A methionine lies on one helix of the target, its greasy side chain flanked by two lysines. Beside this patch are a glycine-rich loop with exposed backbone and a set of strands. The protein is UDP-4-amino-4,6-dideoxy-N-acetyl-beta-L-altrosamine N-acetyltransferase from Pseudomonadota, and the design facing it is a 63-residue minibinder.

Target sequence: MQSVVLRKIAQCTDEQKSAMRLVRNQPSVRTSMYTDHEITSEEHLAWLERTLNDPNQIFFIVLVHNNVAGAASINAMDRRHKKADWAFYLDENQRGGLGAAIEFALINHVFDDLALEKLNCEVLETNPAVVKMHQKFGFEREGLRRSNVIKNGERIGVHFLGLTRPDWSARRGNVEENHRSVLDRFSVIIEE

Starting binder: MTEDEFWELWDNTKYDDLFLEVFDNYYGGEMYGDSALSSAEARKALEKFMAELEEEVEKFNAQ

A model of the two together, with the target as the first chain:
């Protein structure tokens, strides 16, 4: 069982914040974003300032044995409508279902600790495996925006997926049981 | 199998843990499930993922 900590970026060391840029710039991670340019030190510092001052975002650094292994975020929190978007990415050497363990823990955090009622995410239409991955946790496709982004000179559609708190309450037990061997591999703690 | 048959395999399937374990090898828990790859390159990556999953299912069923 591996110990995993999601620590708010404001509580991370300067070394951990700097290491985050290196993970973000890995080809596999950088190419998984809407933009694929390499982030400079100056851009990273500007992003850090915006992130630290955004009251509608919670940005976590993923730590495995105190080493930076990725990021997870809760974005565009809307406390009036009790909803948010979420995302994560992992260092390319992280394997064995860590993404699933983070997803399970983050969904619980959103609905239990933050008391939100709707969680949303987006998936490029070229990545059907990611849609299927989220569906295993109870996310449902809510639509496709055709030609929504430009990647490498191509216009690509975007799937929009959502999960409601009542649906999660009904499904959580089965999700945990059906994925127990993967979920028991990791001890995920989301710090306050 | 066809791609459609492949995706139906994962609906209500006993192979869910195999899917979750292999998924990180190719997608790393991507935020949007994006790739900067061209559609052709994304197709190739998907085909490698599908092939590894089929191999793992065969190993599981041989037990």
């Amino acid at each position: 069982m591996q110990s995993v900590v999601l620590r708010k970026i404001a509580q991370c060391t300067d070394e951990q914040k700097s290491a985050m840029r290196l993970v973000r710039n890995q080809p596999s991670v950088r190419t998984s974003m809407y933009t694929d340019h390499e982030i400079t030190s100056e851009e990273h510092l500007a992003w850090l300032e915006r992130t630290l001052n955004d009251p509608n975002q919670i940005f976590f650094i993923v730590l495995v044995h105190n080493n930076v292994a990725g990021a997870a975020s809760i974005n565009a929190m809307d406390r009036r409508h009790k909803k948010a978007d979420w995302a994560f990415y992992l260092d390319e050497n992280q394997r064995g279902g860590l993404g699933a363990a983070i997803e399970f823990a983050l969904i619980n955090h959103v609905f239990d600790d933050l008391a939100l009622e709707k969680l949303n995410c987006e998936v490029l239409e070229t990545n059907p495996a990611v849609v299927k991955m989220h569906q295993k946790f109870g996310f449902e496709r809510e639509g496709l925006r055709r030609s929504n982004v430009i990647k490498n000179g191509e216009r690509i559609g975007v799937h929009f997926l959502g999960l409601t708190r009542p649906d999660w309450s009904a499904r959580r037990g089965n999700v945990e049981e059906n994925h127990r061997s993967v979920l028991d591999r990791f001890s995920v703690i989301i710090e306050e | 199998m066809t791609e459609d048959e492949f995706w139906e395999l994962w609906d209500n399937t006993k192979y869910d843990d195999l899917f979750l374990e292999v998924f990180d090898n190719y997608y790393g828990g991507e935020m949007y499930g994006d790739s900067a790859l061209s559609s052709a390159e994304a197709r190739k990556a998907l085909e490698k993922f599908m092939a590894e999953l089929e191999e793992e299912v065969e190993k599981f069923n041989a037990q």

Every structure and verdict here comes from prediction, with no affinity measured.

The methionine is target M133, and the lysines are K132 and K136. The binder covers them with its first two helices, then runs a long loop past the target's strands into a third helix. Each candidate mutates the baseline, meaning the best design so far, and is compared with it.

L20->A is predicted to bind better than the starting design. The leucine, on the binder's second helix, rests against target A100, M133, H179 and V182, which alanine only grazes. Nearby, binder T13 and D16 gain contact with target N178, and binder D17 gains a hydrogen bond to the backbone of target S181. The smaller side chain may let the helix settle closer. A20 joins the baseline.

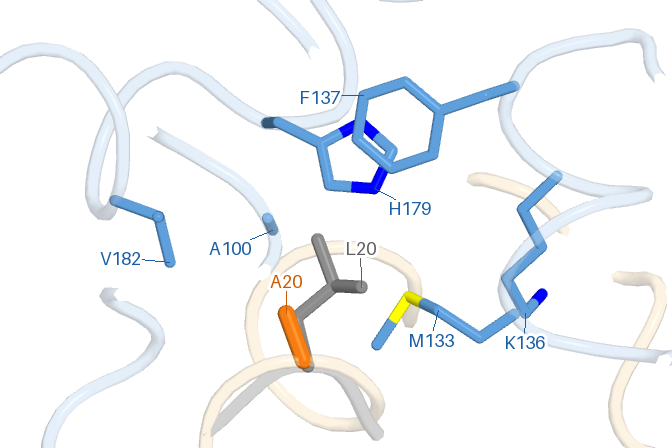
L20->A, with the old side chain in gray, the new one in orange, and target residues including A100, M133, H179 and V182 in blue. The close-ups each come from a single predicted structure, whose polar contacts are dashed; the discussion ignores those that don't recur across predictions.

Y32->F + A42->V underperforms badly in silico. In the baseline, the binder's loop residue Y32 lies against target A87, while A42 on the third helix brushes target T126. The candidate has no reliable modelled position, so the cost of losing a hydroxyl cannot be separated from that of adding a branched side chain.

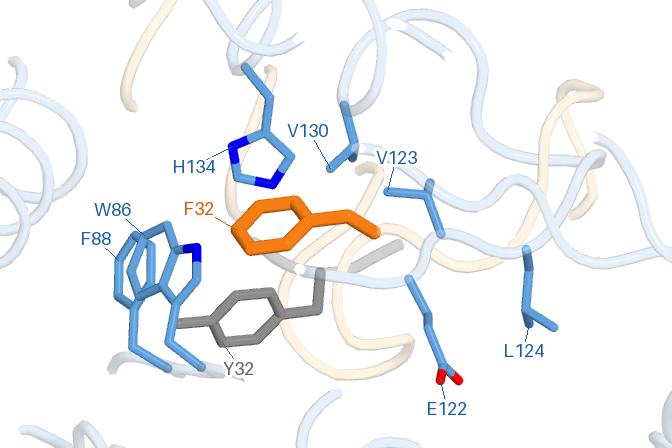
Y32->F, overlaid on the baseline pose, near target W86, F88, E122 and H134.

With F19->H, predicted binding is far worse. From the second helix, the phenylalanine covers target M133 and both flanking lysines, whose long carbon stems suit a nonpolar ring. Histidine is smaller and more polar, probably a poor match for this surface, and the binder can no longer be placed with confidence.

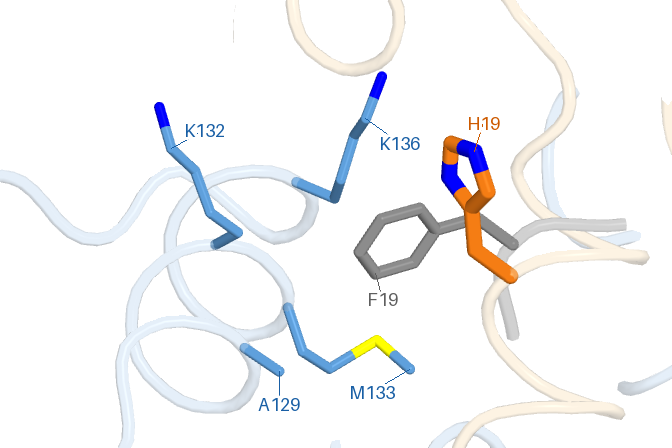
F19->H beside target A129, K132, M133 and K136.

T13->Q + D24->K is predicted to bind much worse. Near opposite ends of the second helix, binder T13 touches target N178 and binder D24 hydrogen-bonds to the backbone of target G97 and L98. A carboxylate can accept hydrogen bonds from backbone NH groups, which lysine's amine cannot. That may be why no convincing complex emerges, though the glutamine could contribute.

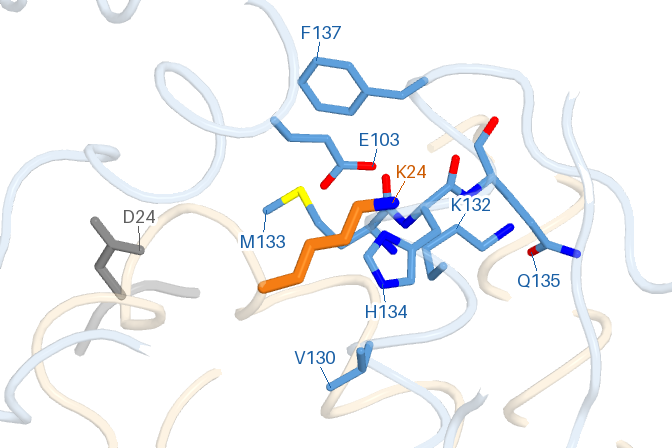
D24->K, superimposed on the baseline pose, with target E103, V130, M133 and H134.

G29->S underperforms by a wide margin in silico. This glycine in the binder's loop skims target S28, V29, Y89 and L90, while serine keeps only a faint contact with Y89. The backbone hydrogen bond from binder G28 to target L90 disappears, as does the one from binder A36 to target N152. Glycine probably permits a loop shape that serine disfavors.

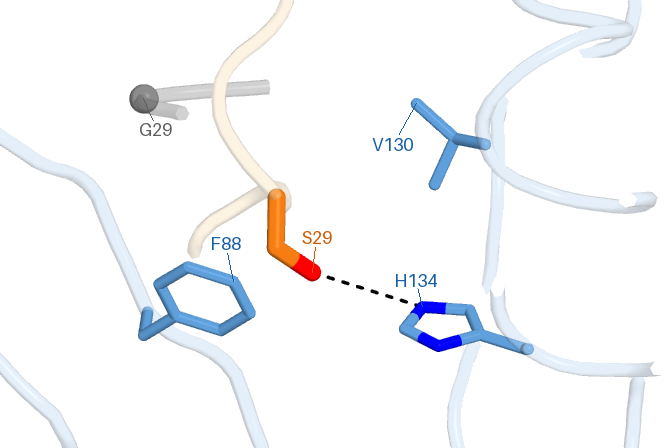
G29->S, with the old binder laid onto the new pose, near target F88, V130 and H134.

For D24->S + E30->R, the prediction is much worse binding. Serine still touches target G97 but loses the aspartate's hydrogen bonds to that loop. In the binder's loop, arginine turns a glancing contact with target S28 into packing and a hydrogen bond, and binder M31 gains a backbone bond to target F88. These gains may be too little to replace the aspartate, although neither mutation is tested alone.

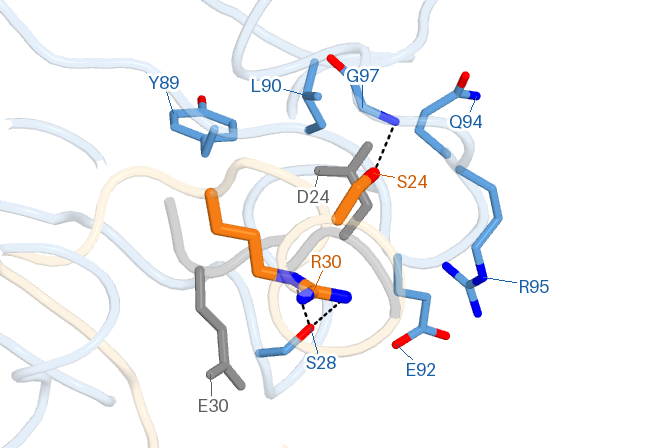
D24->S + E30->R among target S28, Y89, L90, R95 and G97.

F19->D is predicted to bind far worse. A short, charged side chain replaces the ring over target K132, M133 and K136, and the binding mode becomes uncertain. An acid might look attractive between two lysines, but together with the histidine result, this suggests that the spot needs nonpolar cover.

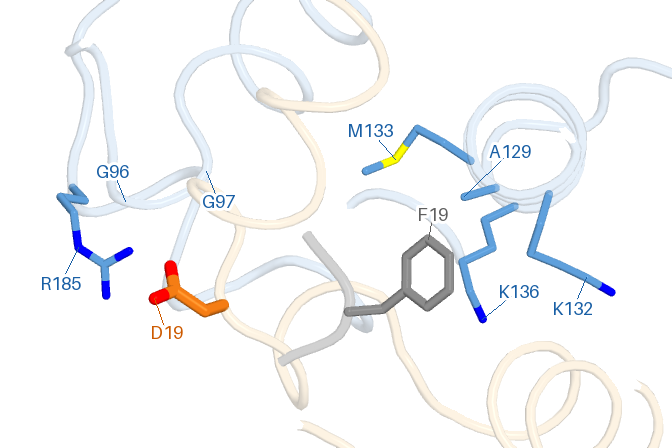
F19->D, overlaid on the baseline pose, with target A129, K132, M133 and K136.

Y32->S + D34->K outperforms the baseline in silico. Serine keeps the tyrosine's contact with target A87 and adds a backbone-to-backbone hydrogen bond with target F88. Binder D34 lies against target T31 and S32 and forms a salt bridge with K151, whereas the lysine only brushes target S32, E122 and L124. Shedding the ring may help the loop approach the strand, but the credit belongs to the pair. Both mutations are carried forward.

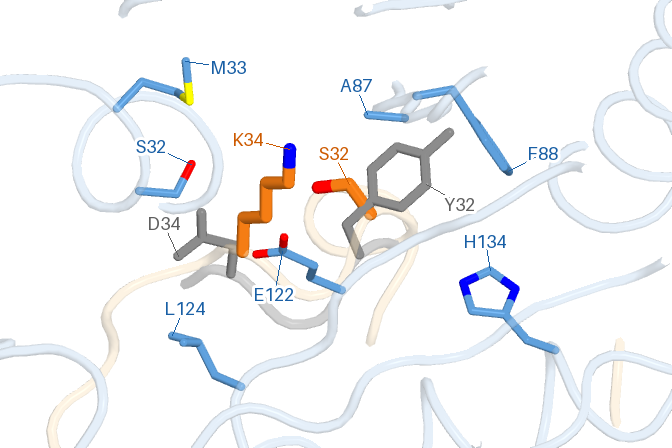
Y32->S + D34->K with target S32, A87, F88, E122 and L124.

In silico, F23->G + S35->Y underperforms severely. Binder F23 sits on the hydrophobic patch of target A129, V130 and M133, while S35 in the binder's loop makes light contacts, including target L124 and N127. The candidate yields no trustworthy pose. Glycine removes the ring and tends to weaken helices, making it a likely cause, though the tyrosine may also crowd the loop.

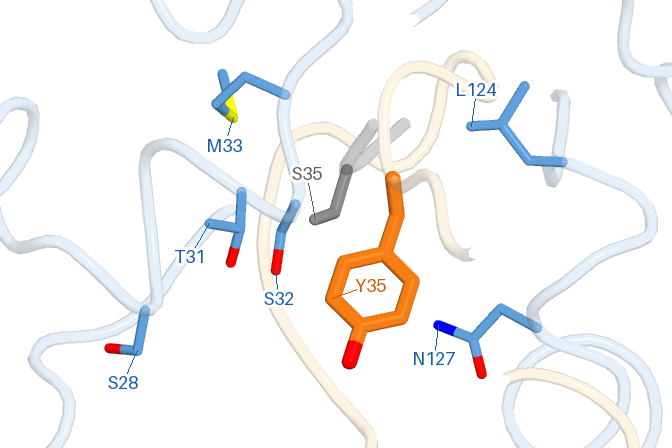
S35->Y near target S28, T31, S32, L124 and N127.

N12->Y + D24->W is predicted to bind much worse. Binder N12, between the first two helices, hardly reaches target K136, while D24 holds the backbone of target G97 and L98. With both enlarged, the complex cannot be modelled confidently. Tryptophan, like lysine and serine, lacks the carboxylate that seems to suit this site, but each has come with a second mutation.

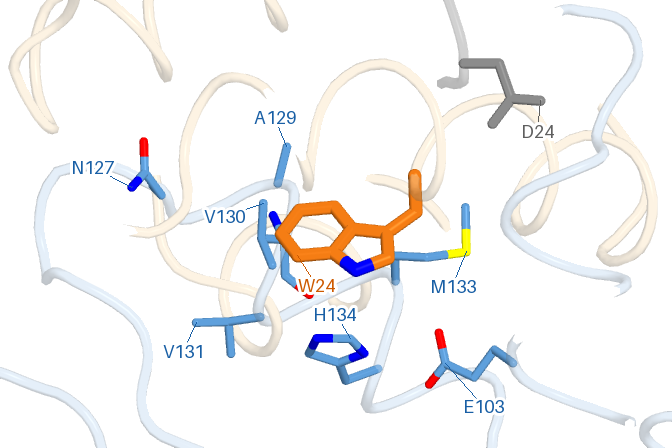
D24->W, superimposed on the baseline pose, with target E103, V130, M133 and H134.

Predicted binding is far worse with T13->N + E21->M. In the baseline, T13 meets target N178, and E21 on the same helix touches target G96 and pairs with R185. Methionine cannot form that salt bridge, and asparagine lacks threonine's methyl group. With no dependable structure for the candidate, it is unclear which loss matters.

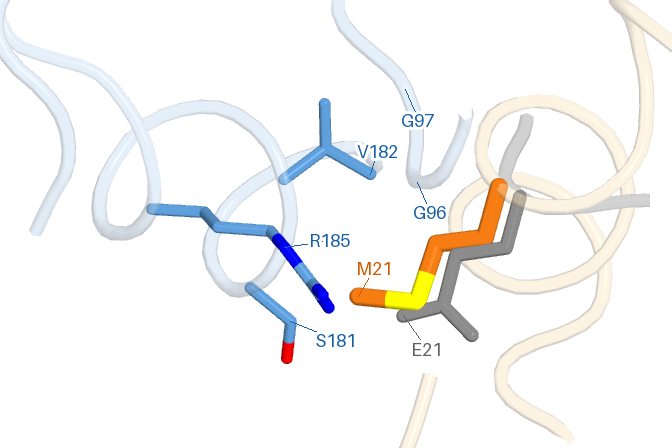
E21->M beside target G96, S181, V182 and R185.

L46->G underperforms in silico. This third-helix leucine only grazes target P128 and A129, and glycine makes no lasting contact. Farther away, hydrogen bonds are lost between binder N25 and target R95 and between binder G33 and target N127. The leucine may matter mostly by supporting the binder's own fold.

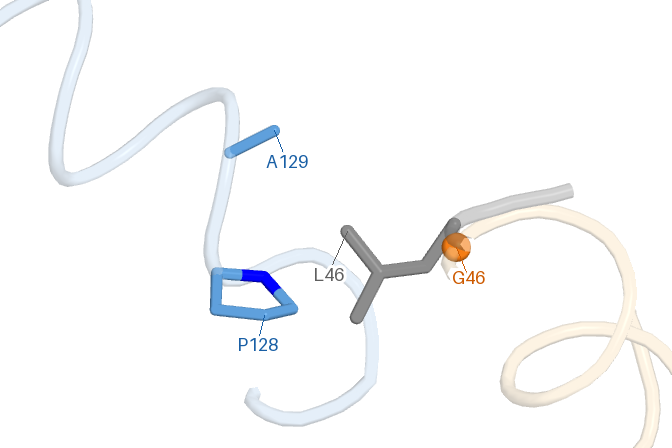
L46->G opposite target P128 and A129.

D16->E + D17->I is predicted to bind far worse. Early in the second helix, binder D16 forms a salt bridge with target K136, and D17 hydrogen-bonds to target S181 and to the backbone of S181 and V182. Isoleucine's side chain can make none of these bonds, while glutamate keeps its charge but reaches farther. Either could explain why the candidate has no clear docking position.

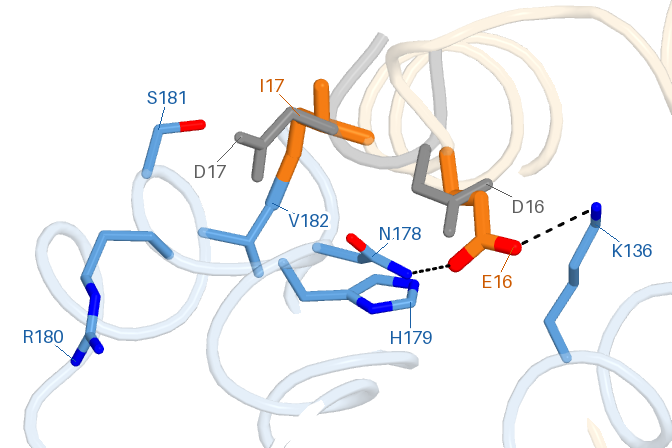
D16->E + D17->I with target K136, N178, H179, S181 and V182.

E21->K + L37->M comes out about level with the baseline in silico. Lysine gives up the salt bridge and puts a positive charge near target R185, but it keeps contact with G96, reaches V182 and hydrogen-bonds to S181. Binder D17 loses its packing against target V182, and binder N25 its bond to target R95. Loop position 37 stays peripheral with either side chain. The changes may cancel, which suggests the salt bridge is dispensable. Neither mutation is kept.

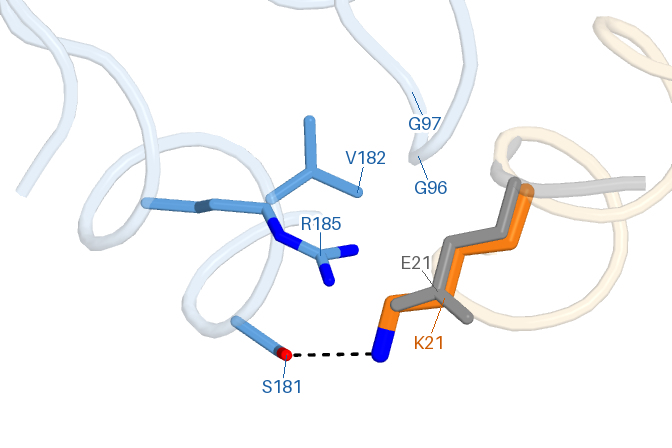
E21->K near target G96, S181, V182 and R185.

W7->F + A36->Y is predicted to bind better. On the first helix, phenylalanine keeps the tryptophan's contacts with target P128, A129 and K132. In the loop, alanine touches target T31 and bonds through its backbone to N152. Tyrosine instead spreads across target M33, Y34, L124, V149 and K151, with backbone hydrogen bonds to target S32 and K151. Binder W10 also gains target A129, while binder D16 packs less against K136 but keeps the salt bridge. The ring's fit in a largely nonpolar patch is a plausible explanation, though no candidate isolates it. Both mutations enter the baseline.

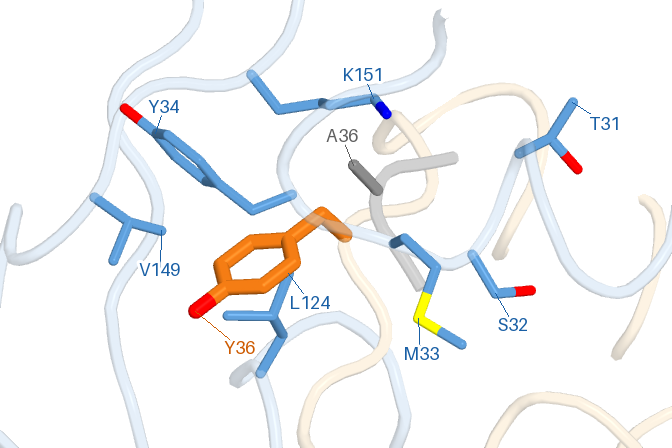
A36->Y among target S32, M33, Y34, L124, V149 and K151.

The best design overall carries W7->F + L20->A + Y32->S + D34->K + A36->Y. It is predicted to bind far better than the start, and its interface is modelled with confidence.

Final binder: MTEDEFFELWDNTKYDDLFAEVFDNYYGGEMSGKSYLSSAEARKALEKFMAELEEEVEKFNAQ

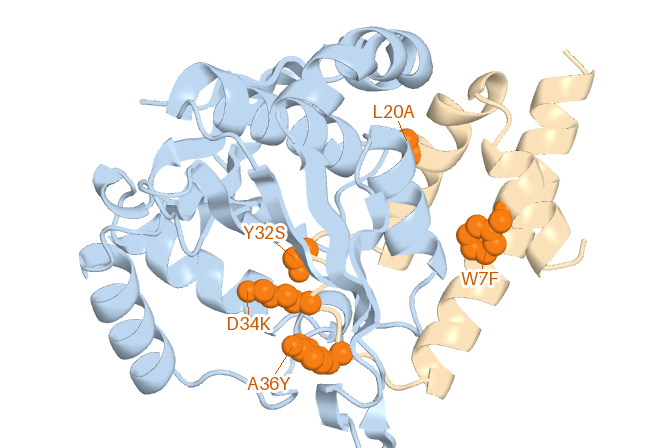
The whole final complex, with the target in pale blue, the binder in pale orange, and side chains that differ from the start as orange spheres.

The predictions favor a binder that covers the target helix from P128 to K136 with aromatic side chains, here F7, W10, F23, Y27 and F49. They also favor phenylalanine over histidine or aspartate at binder position 19, even though it is not among the final model's main contacts. Next door at position 20, alanine is preferred to leucine.

Around that core, the favored designs keep short acids: binder D24 against the backbone of target G97 to G99, D17 against target S181 and V182, and D11 and D16 paired with target K132 and K136. The charge at binder position 21 looks more negotiable. In the binder's loop, the predictions favor glycine at 29, serine at 32 together with lysine at 34, and a tyrosine at 36, tested alongside F7, that reaches toward target M33, L124 and V149.

They argue against putting polar side chains over target M133, replacing the aspartates that grip target backbone, adding a side chain at binder position 29, and cutting the binder's helical hydrophobic residues down to glycine.